Client: The target is an NTF2 domain-containing protein from Spermatophyta.

Target sequence: MDPDTVAKAFVEHYYNMFDSNRAGLANLYQDASMLTFEGQKTQGSQNIVAKLTALPFHQCKHHITTVDCQPSGPAGGMLVFVSGNLQLAGEQHALKFSQMFHLMPTPQGSYYVYNDIFRLNYA

Starting minibinder: GPLPSLSPAEREEARREFREEFRLILKIILALGPTEGNLEEFRRRGRRAEREHYGLPPDNAAAELFAEVMAEAQ

Computed backbone of the complex, before any changes:
Amino acid sequence: MDPDTVAKAFVEHYYNMFDSNRAGLANLYQDASMLTFEGQKTQGSQNIVAKLTALPFHQCKHHITTVDCQPSGPAGGMLVFVSGNLQLAGEQHALKFSQMFHLMPTPQGSYYVYNDIFRLNYA
Amino acid sequence: GPLPSLSPAEREEARREFREEFRLILKIILALGPTEGNLEEFRRRGRRAEREHYGLPPDNAAAELFAEVMAEAQ
């Protein structure tokens, strides 16, 4: 399967879930997963989703500008780099962001987020 | 090198845009559970953006915004 097709499908699924049912993201992380959000590190699926659901993003929409991907070594991993805009309800200006996903395969033939780095691009 | 001077009207618009964006970013950082490290980073990036992206003189817009938001969080 073409890596670009897999990466784009994952990104669409991830942000649709984030924007509509953020608690459901727990299925995409595992105990070994790590999120760094604006420099704050969080490890483990439960902790990561708790952090994400506590964000003041109650009604938000991710608009994706670019998606790049490449293999991350011989174990079937994939690096996915996303740039886009985050629109929060009630705010006039969208926030520019970048996000890196390091995806790893599951035994079921799907992917999970092994590493996740999110930055607001405000300077 | 330094940016060209802004007219008074251009400066007010740039200052407004800077404050709107950075107020929101700081509120997000506060909701994350701020650390000394990410507040320090926010202040550094705010001063840089004020000068480099908005073309404002070093007139404390970032510091004033920080003080206002932190006072509201009290």

Consultant: Every structure and binding change discussed here is a computational prediction, not an experimental observation.

Client: Does the first candidate, I25K with A49E, cost us any predicted binding?

Consultant: No, predicted binding holds about level, and the starting sequence remains the working design. In the binder's first helix, I25 lies against target L120 and Y122. Lysine keeps L120, trades Y122 for L95 and hydrogen-bonds to the target backbone at N121. In the second helix, E49 reaches target Y122 and bonds to the A123 backbone. Binder F22 loses Y122 and R45 loses a backbone bond, so gains and losses may cancel.

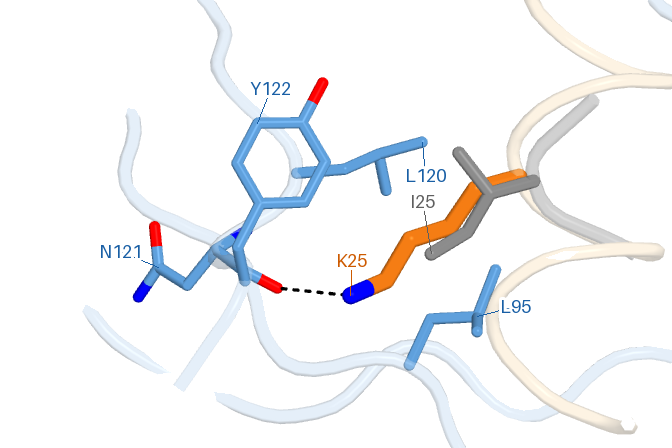
I25K beside target L95, L120, N121 and Y122, with the old side chain gray, the new one orange and target residues blue. Throughout, dashed lines are the polar contacts of just the one model drawn; the discussion ignores those that don't recur across predictions.

Client: Is R45S worth pursuing for binding?

Consultant: No, it is predicted to bind worse, and we keep arginine. From the second helix, R45 forms a salt bridge with target E38, hydrogen-bonds to the L120 backbone and rests on Y122. The serine version cannot be placed reliably on the target, so its contacts are unknown, but a short, neutral side chain probably cannot do those jobs.

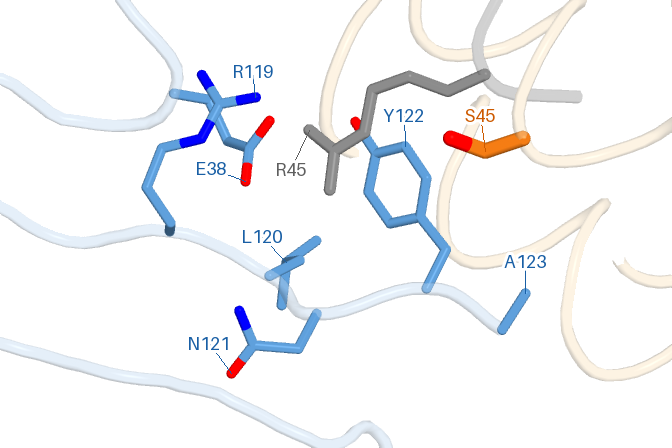
R45S with target E38, R119, L120, N121, Y122 and A123.

Client: Relative to the working design, is E21N with L24H a tighter or a looser binder?

Consultant: Looser, by prediction, so neither replacement stays. Both are in the first helix, where E21 only grazes target L95 and Y122, while L24 nestles among L88, E91 and L95. No dependable binding arrangement emerges. A rigid, polar histidine ring may fit that largely hydrophobic spot poorly, though the asparagine could also be responsible.

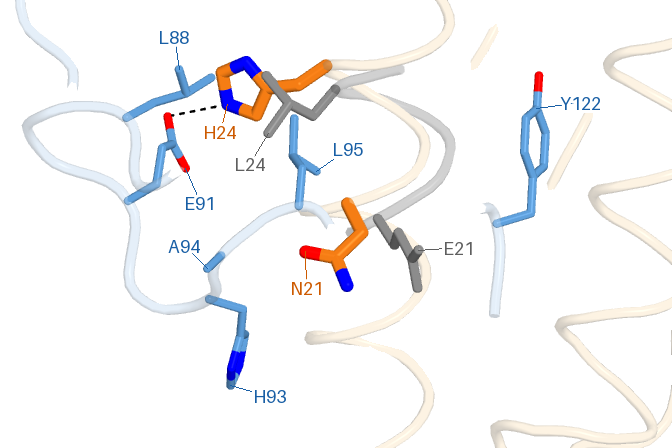
L24H and E21N with target L88, E91, H93, A94, L95 and Y122.

Client: Is L24A with A31L tolerated without loss of predicted affinity?

Consultant: No, computed affinity falls, and the pair is dropped. Alanine removes most of the side chain that meets target L88, E91 and L95, while leucine adds bulk where binder A31 sits against target P56. The complex is again too uncertain to read. A cavity at one position or crowding at the other is plausible.

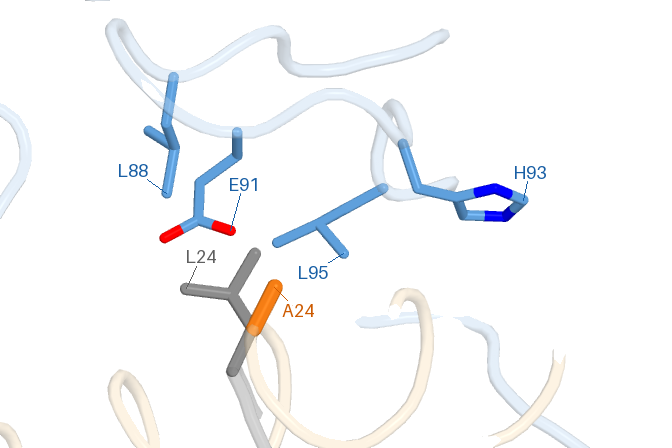
L24A with target L88, E91, H93 and L95.

Client: Do L24Q and N38Q together cost us any binding?

Consultant: No, they gain predicted binding, and this becomes the working design. Q24 gives up target L88 but stays against E91 and L95, and its amide hydrogen-bonds to the H93 backbone. In the second helix, binder N38 hardly reaches target Q40, whereas the longer glutamine bonds to it. These bonds may outweigh the loss of the binder's E20 bond to H93 and its L32 contacts with K51, but neither replacement can be credited alone.

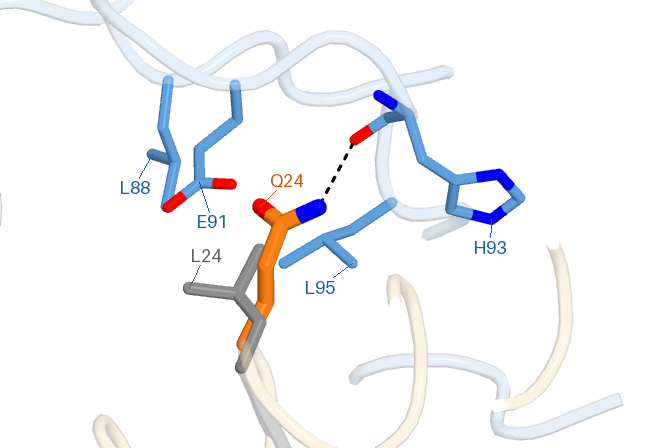
L24Q with target L88, E91, H93 and L95.

Client: Is Q38N with R45L worth pursuing?

Consultant: No, the model has it binding worse, so Q38 and R45 stay. Returning to asparagine forfeits the bond to target Q40. Leucine at binder position 45 still touches target Y122, but can make neither the E38 salt bridge nor the L120 backbone bond. Taken with the serine result, this suggests arginine's polar tip matters, although the reversion may share the blame.

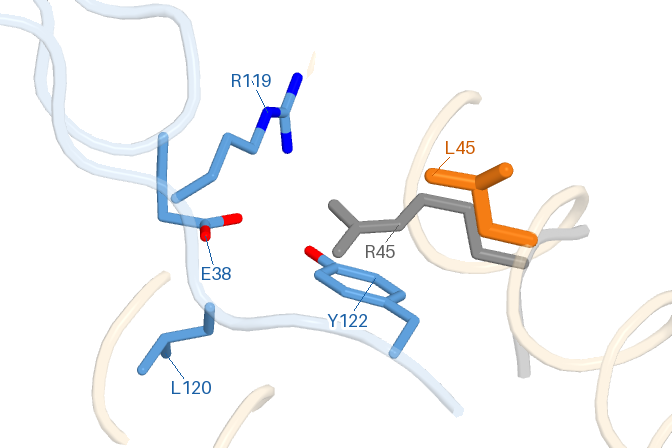
R45L with target E38, R119, L120 and Y122.

Client: Do R23M, Q38F and H53Y together make a tighter or a looser binder?

Consultant: A looser one is expected, and we keep none of them. Binder position 23 has no lasting contact with either side chain. Phenylalanine cannot make glutamine's bond to target Q40 and only brushes Y122. Late in the second helix, H53 touches target A123, but tyrosine finds no stable partner. Either aromatic replacement could account for the decline.

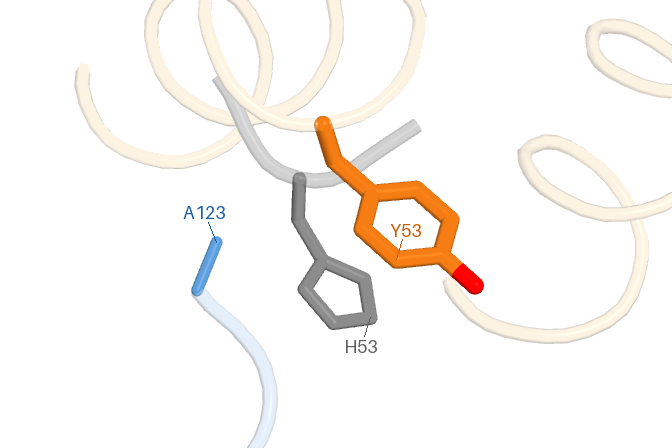
H53Y with target A123.

Client: Is I25L with Y54S tolerated?

Consultant: Yes, with modelled affinity about unchanged, so the working design stays as it is. L25 meets the same target residues as isoleucine, L95, L120 and Y122, as might be expected of a similarly sized hydrophobic group. Binder Y54 only skims target H93 here, so serine's lack of contact probably sacrifices little.

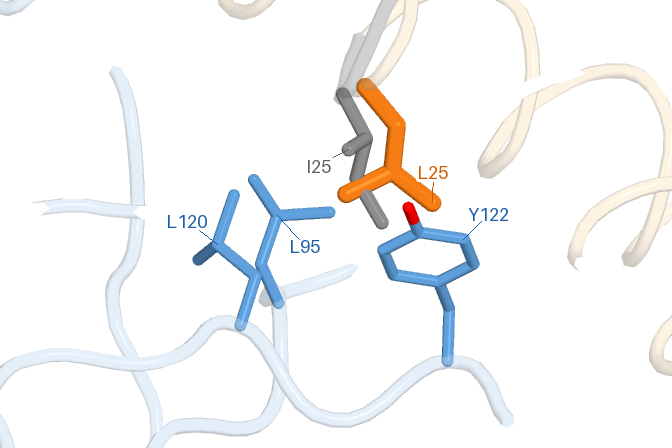
I25L with target L95, L120 and Y122.

Client: Does R16E with E20S cost us anything in binding?

Consultant: No, it brings a large predicted gain, and both enter the working design. The direct changes in the first helix are modest: R16 grazes target Q92, E16 grazes H93, and S20 touches H93 as glutamate did. Nearby, binder E17 now meets H93, F18 meets Y122 and E21 meets L95. The helix may settle more favorably, but these contacts don't fully explain so large an effect.

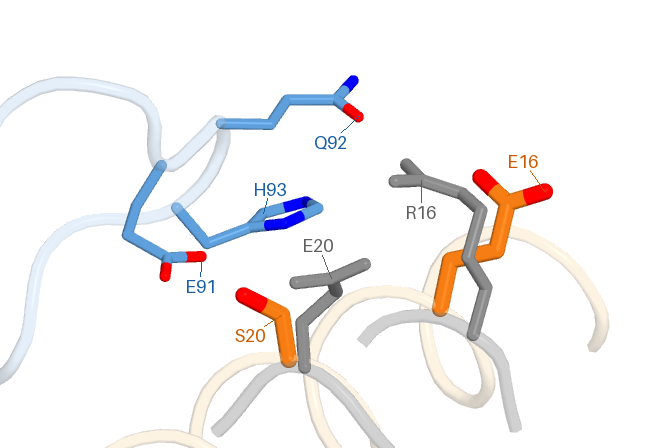
E20S and R16E with target E91, Q92 and H93.

Client: Is I29E worth pursuing?

Consultant: No, its computed binding is weaker, and isoleucine stays. I29, in the first helix, sits just at the edge of target E38. Glutamate presses against that residue, bringing negative charges together, which is probably unfavorable. Binder F18 and E21 also lose target Y122, and R45 loses its bond to the L120 backbone.

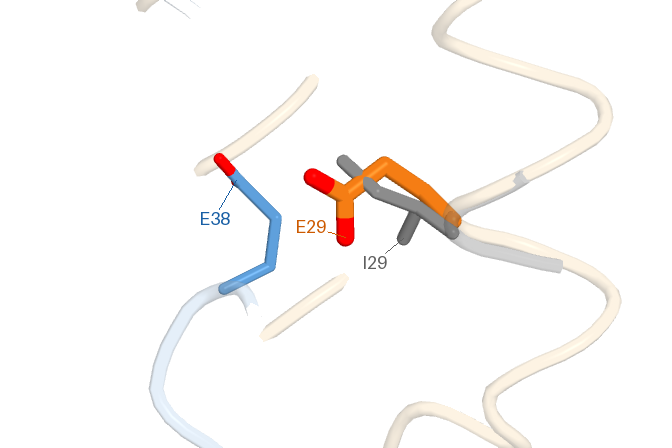
I29E with target E38.

Client: Is H53V tighter or looser than the working design?

Consultant: Tighter in the prediction, so we carry it forward. Histidine touches target A123, while valine touches both A123 and Y122, with no other contacts changing. This lone replacement suggests that a compact hydrophobic side chain suits the target's C-terminal end, where the bulkier tyrosine found no hold.

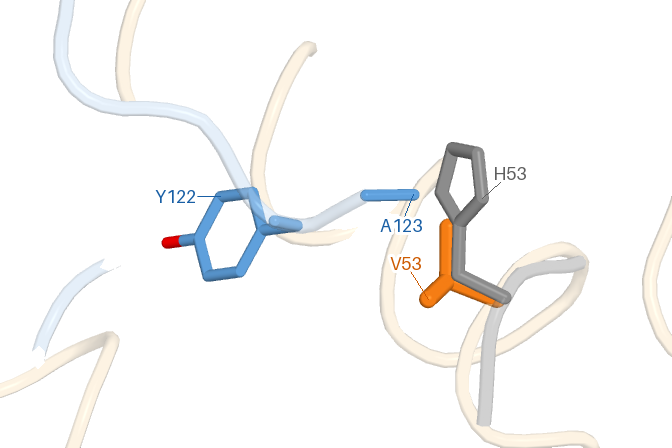
H53V with target Y122 and A123.

Client: Is E21K with G46N tolerated without loss of affinity?

Consultant: Yes, predicted affinity is about the same, and we don't adopt it. Binder E21 lies against target L95 and Y122 and forms a salt bridge with K96. Lysine gives up the bridge and Y122, keeps L95 and adds H93. Position 46, in the second helix, only brushes Y122 either way. Binder F22, F42 and R45 gain contact with Y122, perhaps offsetting the losses.

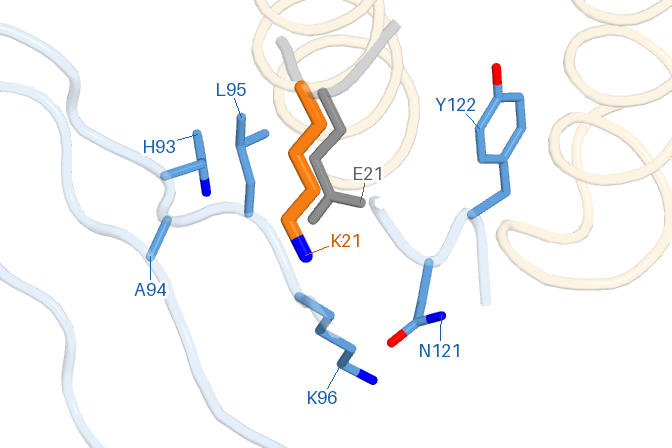
E21K with target H93, A94, L95, K96, N121 and Y122.

Client: Does I29L cost us any binding?

Consultant: Yes, the predicted loss is large, so I29 remains. Leucine leans on target E38, which isoleucine scarcely reaches. Binder I28 loses target F37, and F18 and E21 lose Y122. Glutamate here also met E38 and cost those Y122 contacts, so charge is unlikely to be the whole story. Pushing toward E38 may shift the first helix.

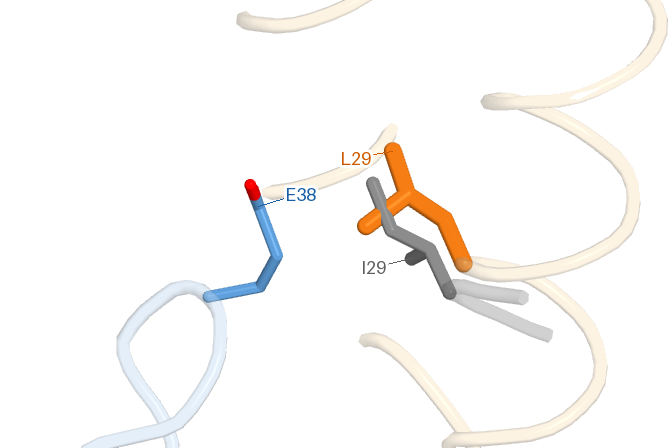
I29L with target E38.

Client: Is A31S with G46N worth pursuing?

Consultant: No, it is predicted to bind far worse, and we leave it. S31 still touches target P56, but brings a hydroxyl to a nonpolar ring that probably suits alanine better. N46 loses glycine's faint contact with target Y122. Farther off, binder E17 loses its salt bridge to K96, F18 loses Y122 and E21 loses L95. G46N appeared in a neutral pair, which casts suspicion on serine without isolating it.

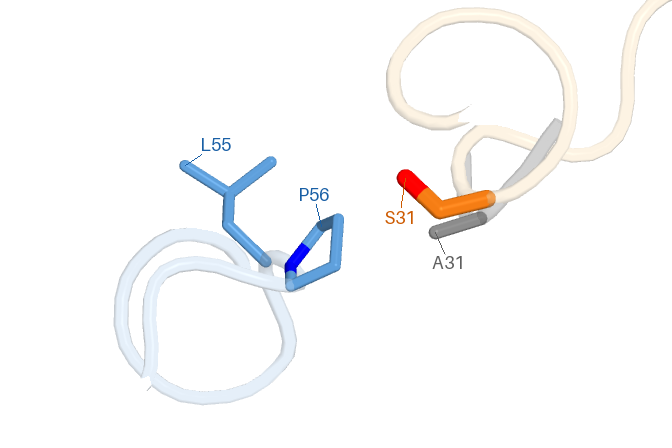
A31S with target L55 and P56.

Client: Is Q38H with A49F tighter or looser?

Consultant: Much looser in the model, so both are set aside. H38 touches target Q40 without glutamine's hydrogen bond. F49 extends alanine's contact with target Y122 to A123, yet binder F18 loses Y122, S20 loses H93 and E17 loses K96. The missing bond could be responsible, or the added ring may displace the first helix.

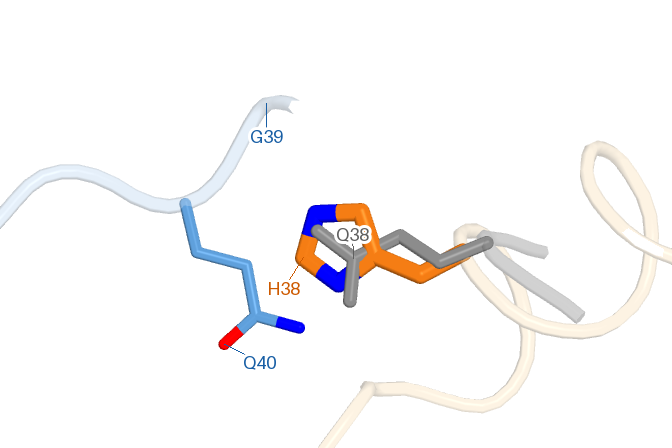
Q38H with target G39 and Q40.

Client: Are E13A, E21K and R44E tolerated together?

Consultant: Yes, and predicted affinity even improves, making this the working design. K21 loses glutamate's salt bridge to target K96, but its long chain spans H93, L95 and Y122. Binder E16 gains a hydrogen bond to H93, while E17 loses K96. Binder positions 13 and 44 have no sustained target contact before or after, so any effect is probably indirect, perhaps through helix stability or charge. E21K was in a neutral pair earlier, so it cannot simply take the credit.

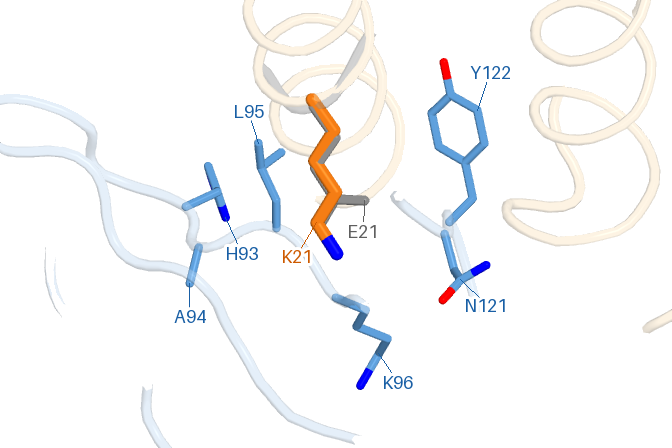
E21K with target H93, A94, L95, K96, N121 and Y122.

Client: On this working design, does A31S with G46N cost us binding?

Consultant: Yes, predicted binding drops, and the pair stays out. Serine again keeps alanine's contact with target P56. N46 now rests on target Y122 and hydrogen-bonds to it, but binder Q38 loses its bond to Q40, V53 loses Y122 and E16 sits less closely against H93. The new bond apparently fails to compensate.

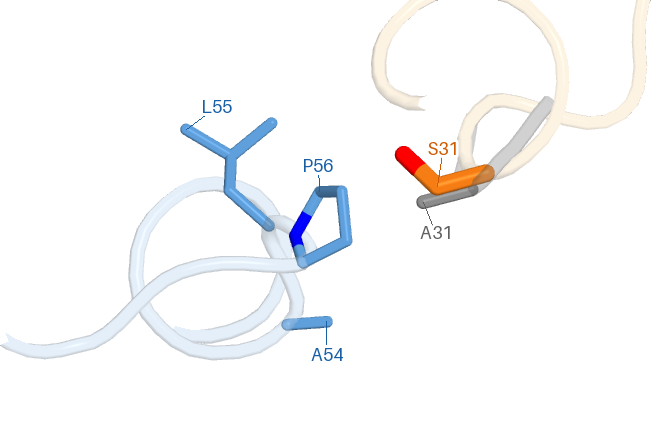
A31S with target A54, L55 and P56.

Client: Is E16Q worth pursuing?

Consultant: No, it is expected to bind worse, so we keep glutamate. E16 lies against target H93 and hydrogen-bonds to it, whereas glutamine hardly reaches it. Binder S20 picks up a bond to H93, but V53 loses Y122. Since the side chains are similar in size, the carboxylate is probably the better partner for this histidine.

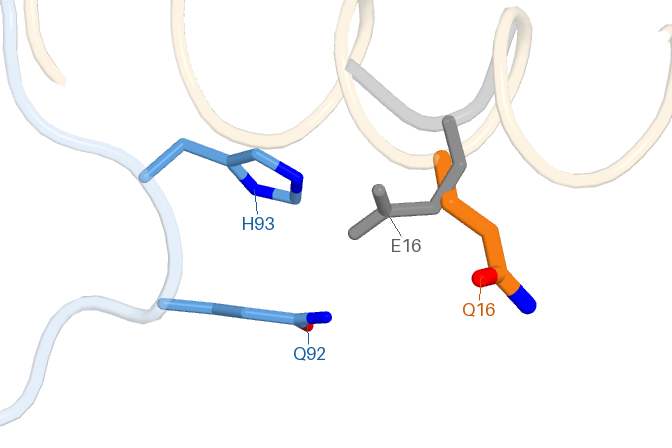
E16Q with target Q92 and H93.

Client: Which design comes out best overall?

Consultant: The one carrying E13A, R16E, E20S, E21K, L24Q, N38Q, R44E and H53V. It is predicted to bind far better than the start, and its interface is modelled with confidence.

Final sequence: GPLPSLSPAEREAAREEFRSKFRQILKIILALGPTEGQLEEFRERGRRAEREVYGLPPDNAAAELFAEVMAEAQ

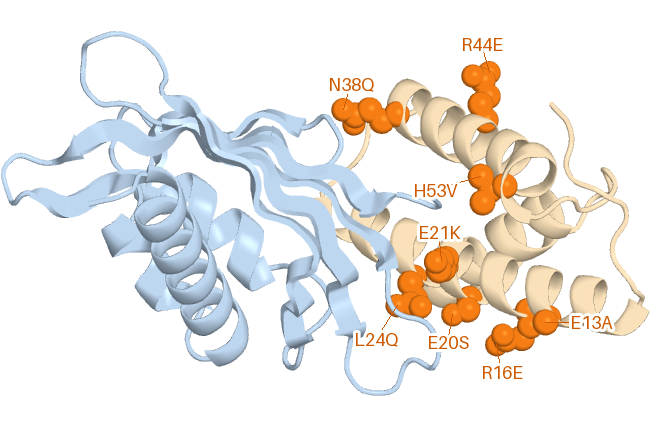
The whole final complex, with the target pale blue, the binder pale orange and side chains that differ from the start as orange spheres.

Client: What does this target want from a binder?

Consultant: The predictions favor a first helix with a hydrophobic center and polar partners alongside. Binder I25 covers target L95, L120 and Y122, with leucine an apparent alternative. I28 meets F37, P56, F57 and L120, L32 meets F37, Q40 and K51, and the small A31 sits against P56. Around target H93, they favor an acidic E16, a small S20, a long K21 and the backbone-bonding amide of Q24, though only position 16 is tested alone.

On the second helix, they favor glutamine at 38 to bond with target Q40, and arginine at 45 to reach target E38 and the L120 backbone, while binder E41 pairs with R119. Target Y122 is flanked by binder F18, A49, V53 and Y54, with compact valine preferred at 53.

The predictions argue against glutamate or leucine at binder position 29, against serine at 45 and against neutralizing E16. Less certainly, because these come in combinations, they disfavor alanine or histidine at 24, serine or leucine at 31, leucine at 45, and rings at 38 or 49. An added contact is best judged by what it displaces elsewhere on the interface.